Nanobody variants against a DUF736 domain-containing protein

The binder covers a patch of beta strands and adjoining loops on a DUF736 domain-containing protein from Hyphomicrobiales. The strands offer a mixture of aromatic, aliphatic and charged side chains. One loop beside them is mostly small and polar, and another carries a run of acids. The binder is a nanobody of 120 residues, and numbering is sequential along each chain, not by an antibody scheme.

Target sequence: MTELSNFIRFNEDGTLSGNIASIAYDIDVAGEPYTSTNKDAPVYRIFAKSPRGRRVELGGIWKKKNQNGGDYLSLSVSTGHGRLNANLGRYPGQDDEDLMAVIPWD

Starting binder sequence: QVQLVESGGGMVQPGGSLRLSCAASGFTFSYRWMSWVRRAPGKGPEWVSTIFQNNANPSYADSVKGRFTISRDNAKNTLYLQMNSLKPEDTALYYCATSRGPDYSRFDHWGQGTQVTVSS

Modelled complex:
Amino acid sequence: MTELSNFIRFNEDGTLSGNIASIAYDIDVAGEPYTSTNKDAPVYRIFAKSPRGRRVELGGIWKKKNQNGGDYLSLSVSTGHGRLNANLGRYPGQDDEDLMAVIPWD
Amino acid sequence: QVQLVESGGGMVQPGGSLRLSCAASGFTFSYRWMSWVRRAPGKGPEWVSTIFQNNANPSYADSVKGRFTISRDNAKNTLYLQMNSLKPEDTALYYCATSRGPDYSRFDHWGQGTQVTVSS
Repeated sequence: MTELSNFIRFNEDGTLSGNIASIAYDIDVAGEPYTSTNKDAPVYRIFAKSPRGRRVELGGIWKKKNQNGGDYLSLSVSTGHGRLNANLGRYPGQDDEDLMAVIPWD
Repeated sequence: QVQLVESGGGMVQPGGSLRLSCAASGFTFSYRWMSWVRRAPGKGPEWVSTIFQNNANPSYADSVKGRFTISRDNAKNTLYLQMNSLKPEDTALYYCATSRGPDYSRFDHWGQGTQVTVSS
């Protein structure tokens, strides 16, 4: 375990980098802002590379409202081993606000 | 070089309206979370509103919901705040700020602010 897993980093240029990992997969991901007037559209599109290096869109990140009206980010991507649905939250043990943990819904 | 320049502040009576603008340069405007933050005399910064996409899904502090509208024009690299039904407690220096992500407690660039004064 020499590197971070299950995270999203918000880069200075507005793109995302990160990783999603489980016993079945370990995928480095990239993200781009998605501009849309549709309120149901994701705020980011999420991509990864196939085993042969092709860029593949896996899903996205959405801005959602919790029960108290506060904002949070939710991630939904196809892993090839099922769909991962997760919230983004504070990464444990890290003081970097640009680094978020990928927290699966169970 | 990142620059954020606010304008449109002024003095207005309670119940009045103002429209603030923030001209942005030196970064990819459409890629950034854009926010308004205000600082009343003798108080720390208070987050007001944030927008990420083309006017979709803006967020507001409870104290301004229904009265303020944030918007952006990505073609003009400009952020706006329409302030209606202004109250004396809205008196503050209003800053335009940008962040990499949705955490509204940390901004990596700020403007110099524009003063809004609501009084009789």

Every structure and every shift in binding here is computed, and none has been checked by measurement. Each design is made from the incumbent, the best binder so far, and compared with it. All edits are to the binder.

The first design is S105D in CDR3, where the serine has no lasting contact with the target. Once the edit is made, the binder is predicted to grip more loosely than the incumbent, so serine stays. The variant cannot be placed reliably on the target. Position 105 lies near target E97, and repulsion between the two acids is a plausible cause.

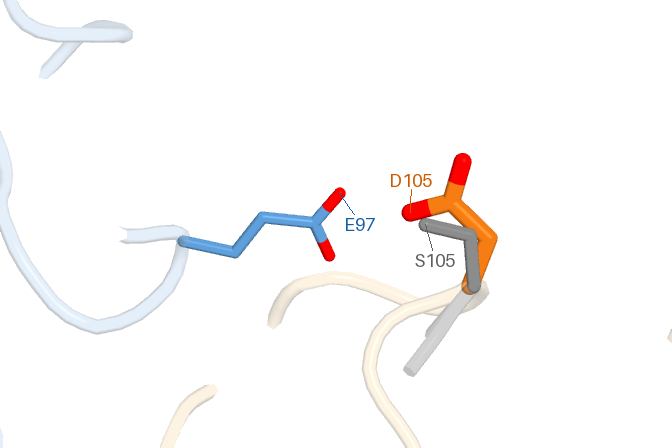
Binder edit S105D beside target E97, with the old side chain in gray, the new one in orange and the target in blue. The close-ups each come from a single predicted structure, whose polar contacts are dashed; the text counts only contacts that most of the models share.

G101D replaces a CDR3 glycine that just grazes target F10. Upon this edit, the complex is expected to form less readily, and glycine is retained. The model settles on no trustworthy pose. Aspartate may add bulk where the loop has little room, and its charge would suit neither the ring of F10 nor the target's nearby acids.

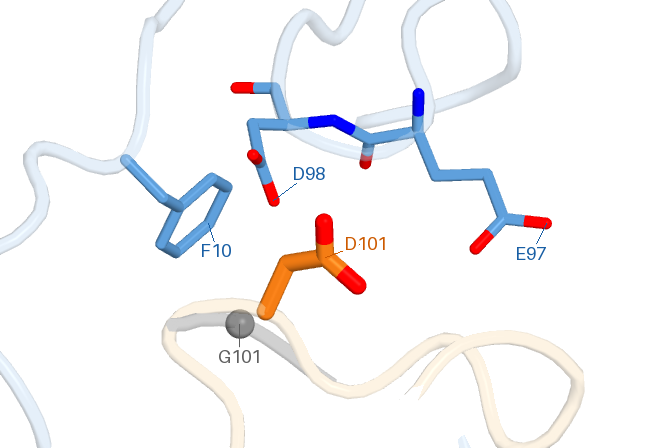
G101D laid onto the earlier design's pose, with target F10, E97 and D98.

R106N shortens and neutralizes a CDR3 arginine that rests against target E97. Adding it should make binding little different, and the incumbent stands. The asparagine still lies against E97 and hydrogen bonds to target D98, while binder N54 gains a hydrogen bond to the backbone of target S36. These polar contacts may make up for the missing charge.

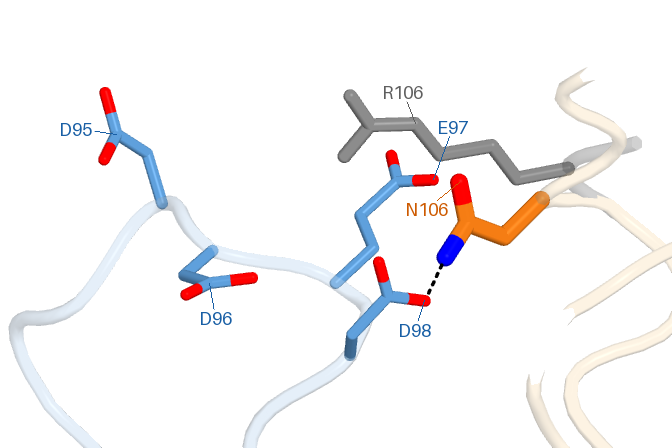
R106N beside target D95, D96, E97 and D98.

Y31W/S59R edits two loops. In CDR1, Y31 lies against target G14 and P33, and in CDR2, S59 hydrogen bonds to target K63 and D71. Introducing the pair is predicted to lower binding, and neither is kept. No dependable pose emerges. Tryptophan could be too large for its site, or arginine could be repelled by K63, but this design cannot separate the two.

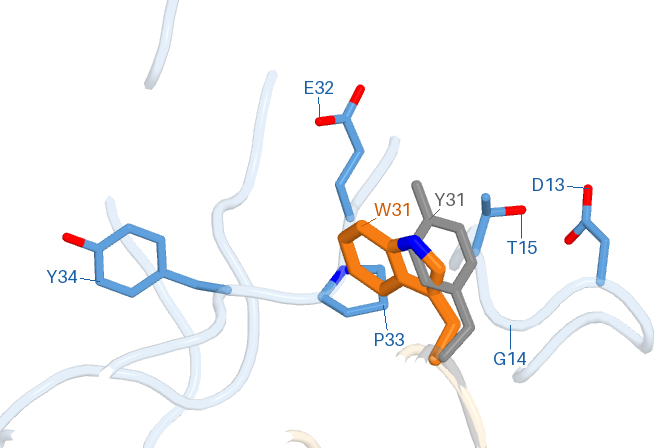
Y31W laid onto the earlier design's pose, with target D13 to T15 and E32 to Y34.

N55A trims a CDR2 asparagine that makes no consistent contact with the target. The computed verdict is beneficial, and this variant becomes the incumbent. Alanine sits against target T37, and binder R106 gains a salt bridge with target D98. In this background the small side chain may help CDR2 settle against the target's polar loop.

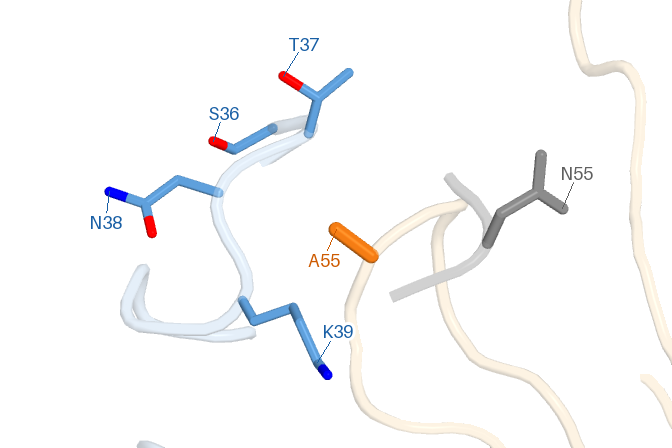
N55A with the old binder laid onto the new pose, beside target S36, T37, N38 and K39.

Y31H puts a smaller, more polar ring in place of the CDR1 tyrosine that covers target G14 and P33. With this edit made, the modelled grip is looser than the incumbent's, and tyrosine stays. Histidine keeps P33 and hydrogen bonds to the backbone of target D13, but leaves G14. Binder Q53 and A56 also pick up target P33 and K39, respectively. The added contacts apparently do not replace a broad ring lying over the exposed backbone of a glycine.

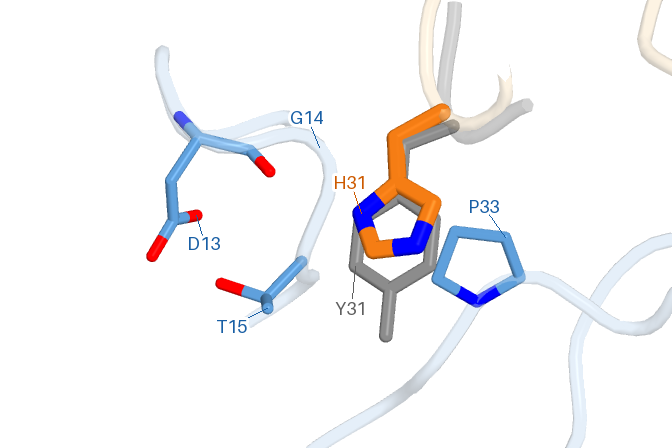
Y31H among target D13, G14, T15 and P33.

Y31L swaps the same tyrosine, on target G14 and P33, for a branched aliphatic side chain. Upon Y31L, the complex is predicted to form far less readily, and the edit is dropped. There is no reliable pose to inspect. Hydrophobicity alone seems insufficient here, perhaps because leucine lacks the flat face and reach of tyrosine.

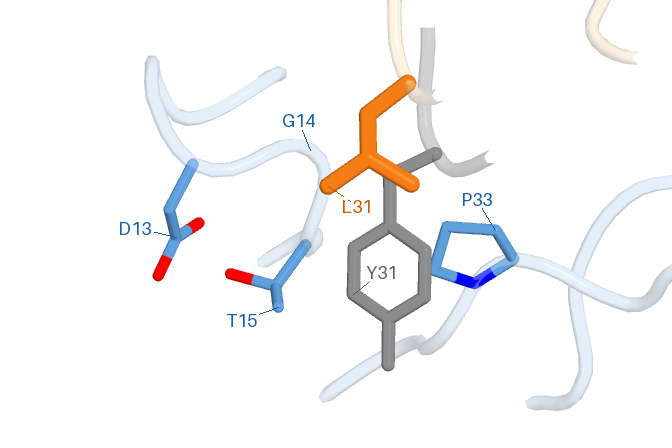
Y31L among target D13, G14, T15 and P33.

Y104F removes the hydroxyl from a CDR3 tyrosine that leans on target D71 and hydrogen bonds to it. Adding this edit should leave binding about the same, so the incumbent is unchanged. Phenylalanine loses the bond and only brushes D71. The bond probably contributes little, as often happens where water can serve both partners equally well.

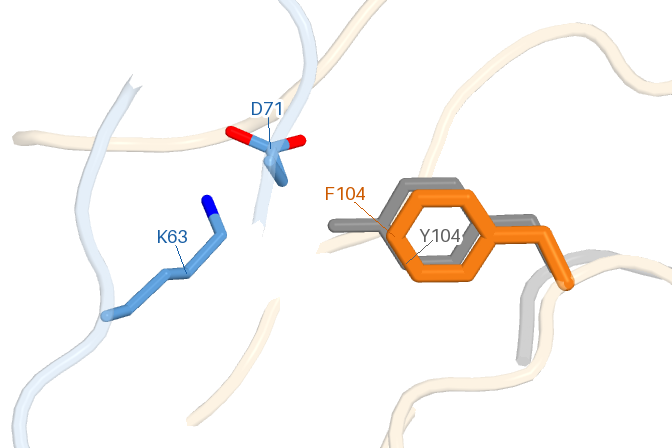
Y104F beside target K63 and D71.

Y31M/N57Q changes the tyrosine over target G14 and P33 along with a CDR2 asparagine whose backbone hydrogen bonds to target K63. Introducing both is expected to lower binding, and the pair is set aside. Methionine keeps the tyrosine's partners, glutamine keeps the backbone bond, and binder A55 gains contact with target S36. The contacts do not explain the decline. Loss of the tyrosine would fit the other results at position 31, though it is not isolated here.

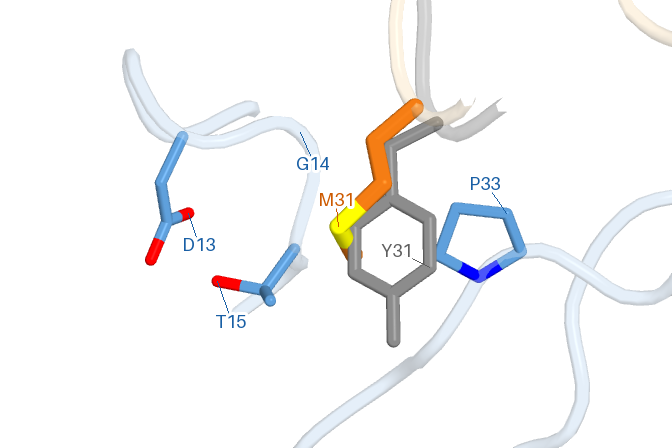
Y31M among target D13, G14, T15 and P33.

S30F puts a large ring on a CDR1 position where serine lightly touches target P33. The predicted verdict is strongly detrimental, and serine remains. The variant finds no convincing placement. Phenylalanine may crowd the edge of the interface or displace the neighbouring binder Y31.

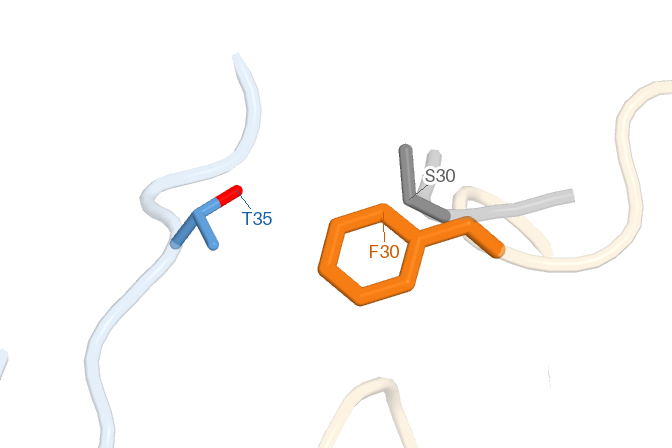
S30F near target T35.

R106F replaces the CDR3 arginine, which in the incumbent lies along target E97 and forms salt bridges with E97 and D98. Once the edit is made, the binder is expected to hold the target more loosely, so arginine stays. Phenylalanine rests against both acids without pairing with either. Binder R100 loses contact with target N11, while binder Y31 gains target D13. Since asparagine is tolerated, the likely need at position 106 is a polar group, whether charged or not.

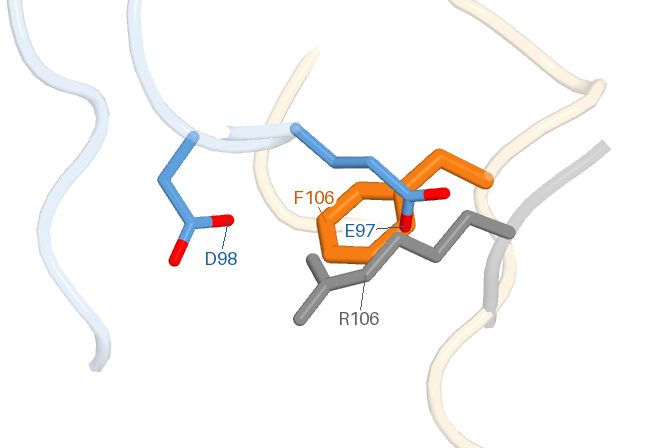
R106F beside target E97 and D98.

N57Q/D103S lengthens the CDR2 residue whose backbone bonds to target K63 and removes a CDR3 acid that skims target E97. Upon these edits, the complex is predicted to form more readily, and both join N55A in the incumbent. Binder Q57 keeps the backbone bond, and S103 hydrogen bonds to E97. Binder A55 gains target S36, while R106 loses its salt bridge with target D98. Trading repulsion for a hydrogen bond at position 103 is an appealing explanation, but neither edit is tested alone.

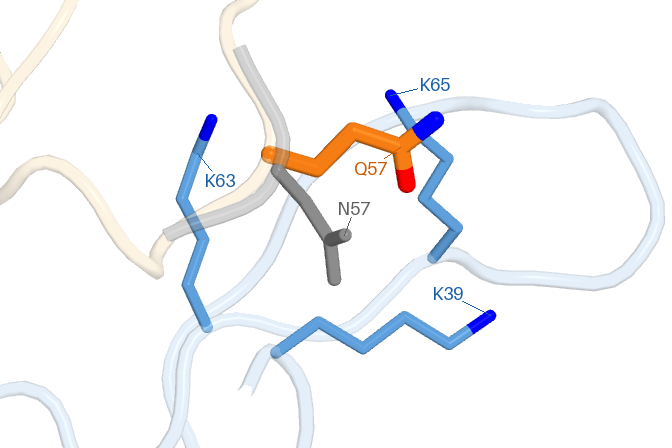
N57Q with target K39, K63 and K65.

R32Y/P102G alters a CDR1 arginine that hydrogen bonds to the backbone of target E12 and a CDR3 proline nestled against target F10, L73 and M100. Adding the pair should make binding much weaker, and both are discarded. No pose is credible enough to give new contacts. Glycine would be expected to remove hydrophobic packing and loosen CDR3, and tyrosine may fail to make the arginine's bond. Their shares of the loss are unknown.

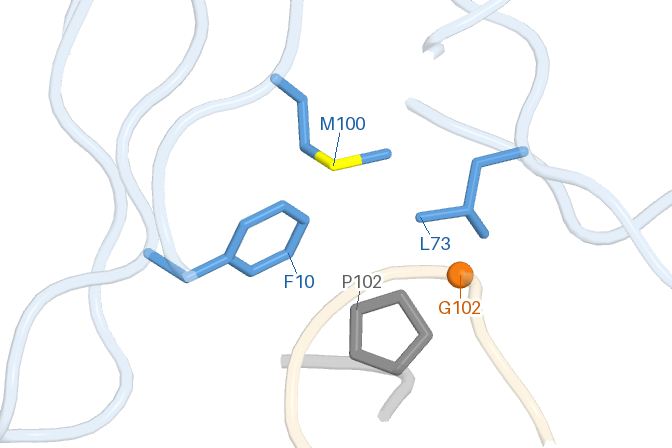
P102G with target F10, L73 and M100.

S105T adds a methyl group to the CDR3 serine, now in glancing contact with target E97. Introducing it is predicted to leave binding essentially intact, and the incumbent keeps serine. Threonine touches E97 just as lightly, and binder A55 loses contact with target S36. Taken with S105D, this suggests that the position accepts a small neutral side chain more easily than an acid.

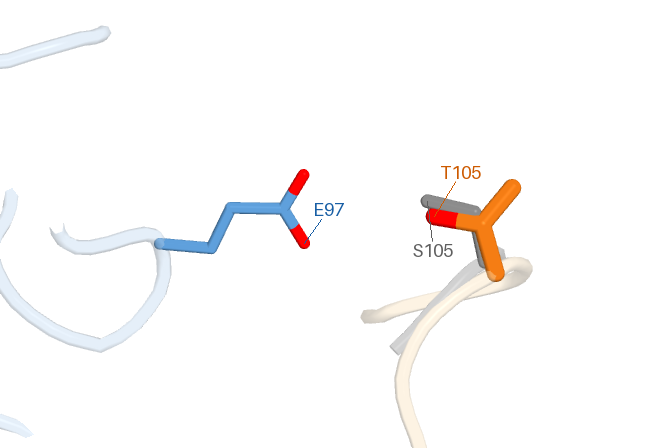
S105T beside target E97.

A55L/Y104Q edits CDR2 and CDR3. Binder A55 sits against target S36 and T37, with a hydrogen bond between its backbone and that of S36, while Y104 hydrogen bonds to target D71. The computed verdict is beneficial, and both edits pass into the incumbent. Leucine keeps the backbone bond and the T37 contact, whereas glutamine has no persistent partner. Binder N54 now lies against target K39 and hydrogen bonds to the backbones of K39 and A41. A better seated CDR2 may account for the gain, though it cannot be assigned to either edit. As with Y104F, the bond to D71 looks dispensable.

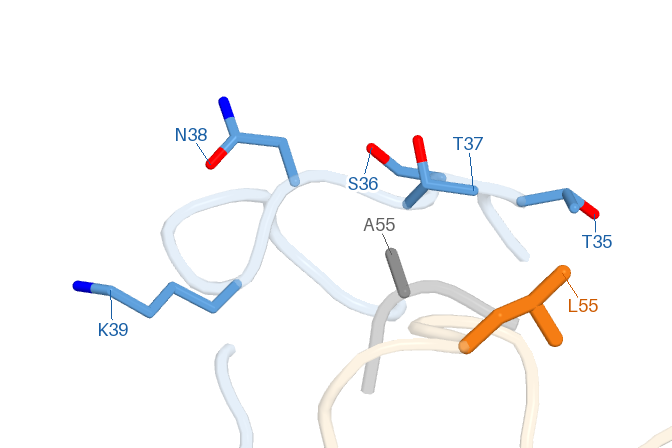
A55L along target T35, S36, T37, N38 and K39.

Q53H replaces a CDR2 glutamine that runs along target P33, Y34 and T35, hydrogen bonds to T35 and makes a backbone-to-backbone bond with target S36. Once it is made, the predicted grip is looser than the incumbent's, so glutamine stays. Histidine still touches Y34 and T35 but makes neither bond, and binder N54 loses its contacts with target K39 and A41. The rigid ring probably cannot follow the target loop as the flexible amide does.

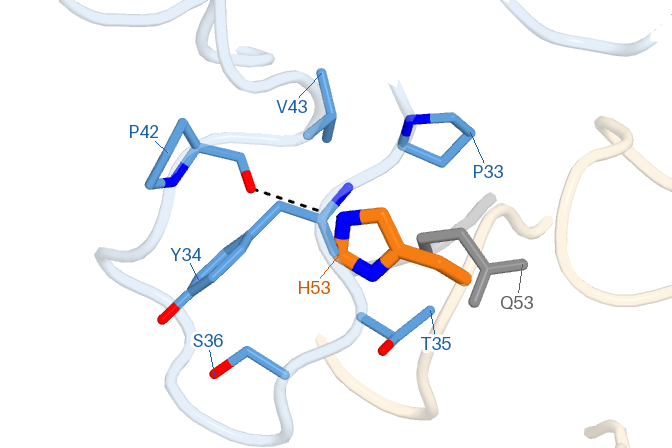
Q53H with target P33 to S36, P42 and V43.

L55N returns the starting residue to a CDR2 position where leucine touches target T37 and shares a backbone hydrogen bond with target S36. Upon L55N, the complex is expected to form more readily, and this design becomes the incumbent. Asparagine gives up that bond but lies along target S36, T37 and N38 and hydrogen bonds to the N38 backbone. Binder Q53 shifts its packing from target T35 to V43, A56 gains target K63, and N54 lets go of target K39. Asparagine makes no stable contact in the starting design and ranks below alanine there, so its value appears to depend on context. The intervening edits at 57, 103 and 104 may position the binder so that the amide can reach a partner.

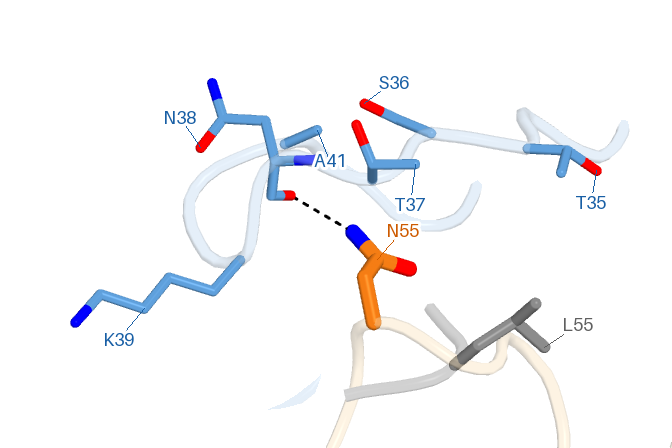
L55N along target T35 to K39 and A41.

W33V/F52Y changes two aromatic residues over the target's strands. W33 in CDR1 hydrogen bonds to target Y44 and presses on K63 and L73, and F52 in CDR2 covers target P33, V43 and Y44. Adding these edits should make binding far weaker, and neither is kept. Valine scarcely reaches Y44. Tyrosine keeps V43 and Y44 but leaves P33 for K63 and L73. Binder Q53 trades target V43 and its T35 bond for P33, N55 loses target S36, and Y31 gains target D13 and T15. The tyrosine may be shifting toward the space the tryptophan leaves and unsettling CDR2, but the two effects are not separated.

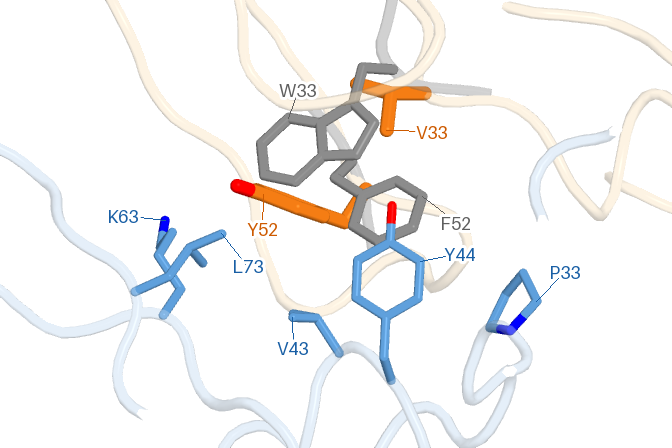
F52Y and W33V with target P33, V43, Y44, K63 and L73.

The best design overall is the incumbent established by L55N. With position 55 back at asparagine, it differs from the start by N57Q/D103S/Y104Q. Its predicted binding is far better than that of the start, and its interface is modelled with confidence.

Final binder sequence: QVQLVESGGGMVQPGGSLRLSCAASGFTFSYRWMSWVRRAPGKGPEWVSTIFQNNAQPSYADSVKGRFTISRDNAKNTLYLQMNSLKPEDTALYYCATSRGPSQSRFDHWGQGTQVTVSS

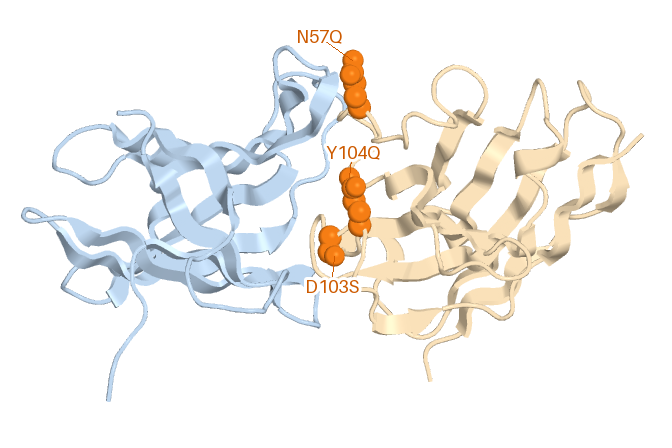
The whole final complex, with the target in pale blue, the binder in pale orange and side chains that differ from the start as orange spheres.

The predictions favor a binder that covers this target's strands with rings: Y31 over target G14 and P33, W33 and F52 around target Y44, and P102 against target F10 and L73. The evidence is most direct for Y31, since the others are changed only in pairs. Binder R32 and S59 add hydrogen bonds, and R100, which is never edited, spans target F10 to E12 and pairs with D98.

Along the target's T35 to N38 loop, the predictions favor amides in CDR2, with glutamine at 53 and, in the final background, asparagine at 55. Facing the acids from target D95 to D98, they favor small neutral hydroxyl residues at binder 103 and 105 and a polar or positive side chain at 106. Glutamines at 57 and 104 are compatible with the best predicted binding, though neither is shown to help alone. The changes to avoid are acids at 101 or 105, phenylalanine at 30 or 106, histidine at 53, replacement of Y31, and the paired edits that strip away W33 or P102.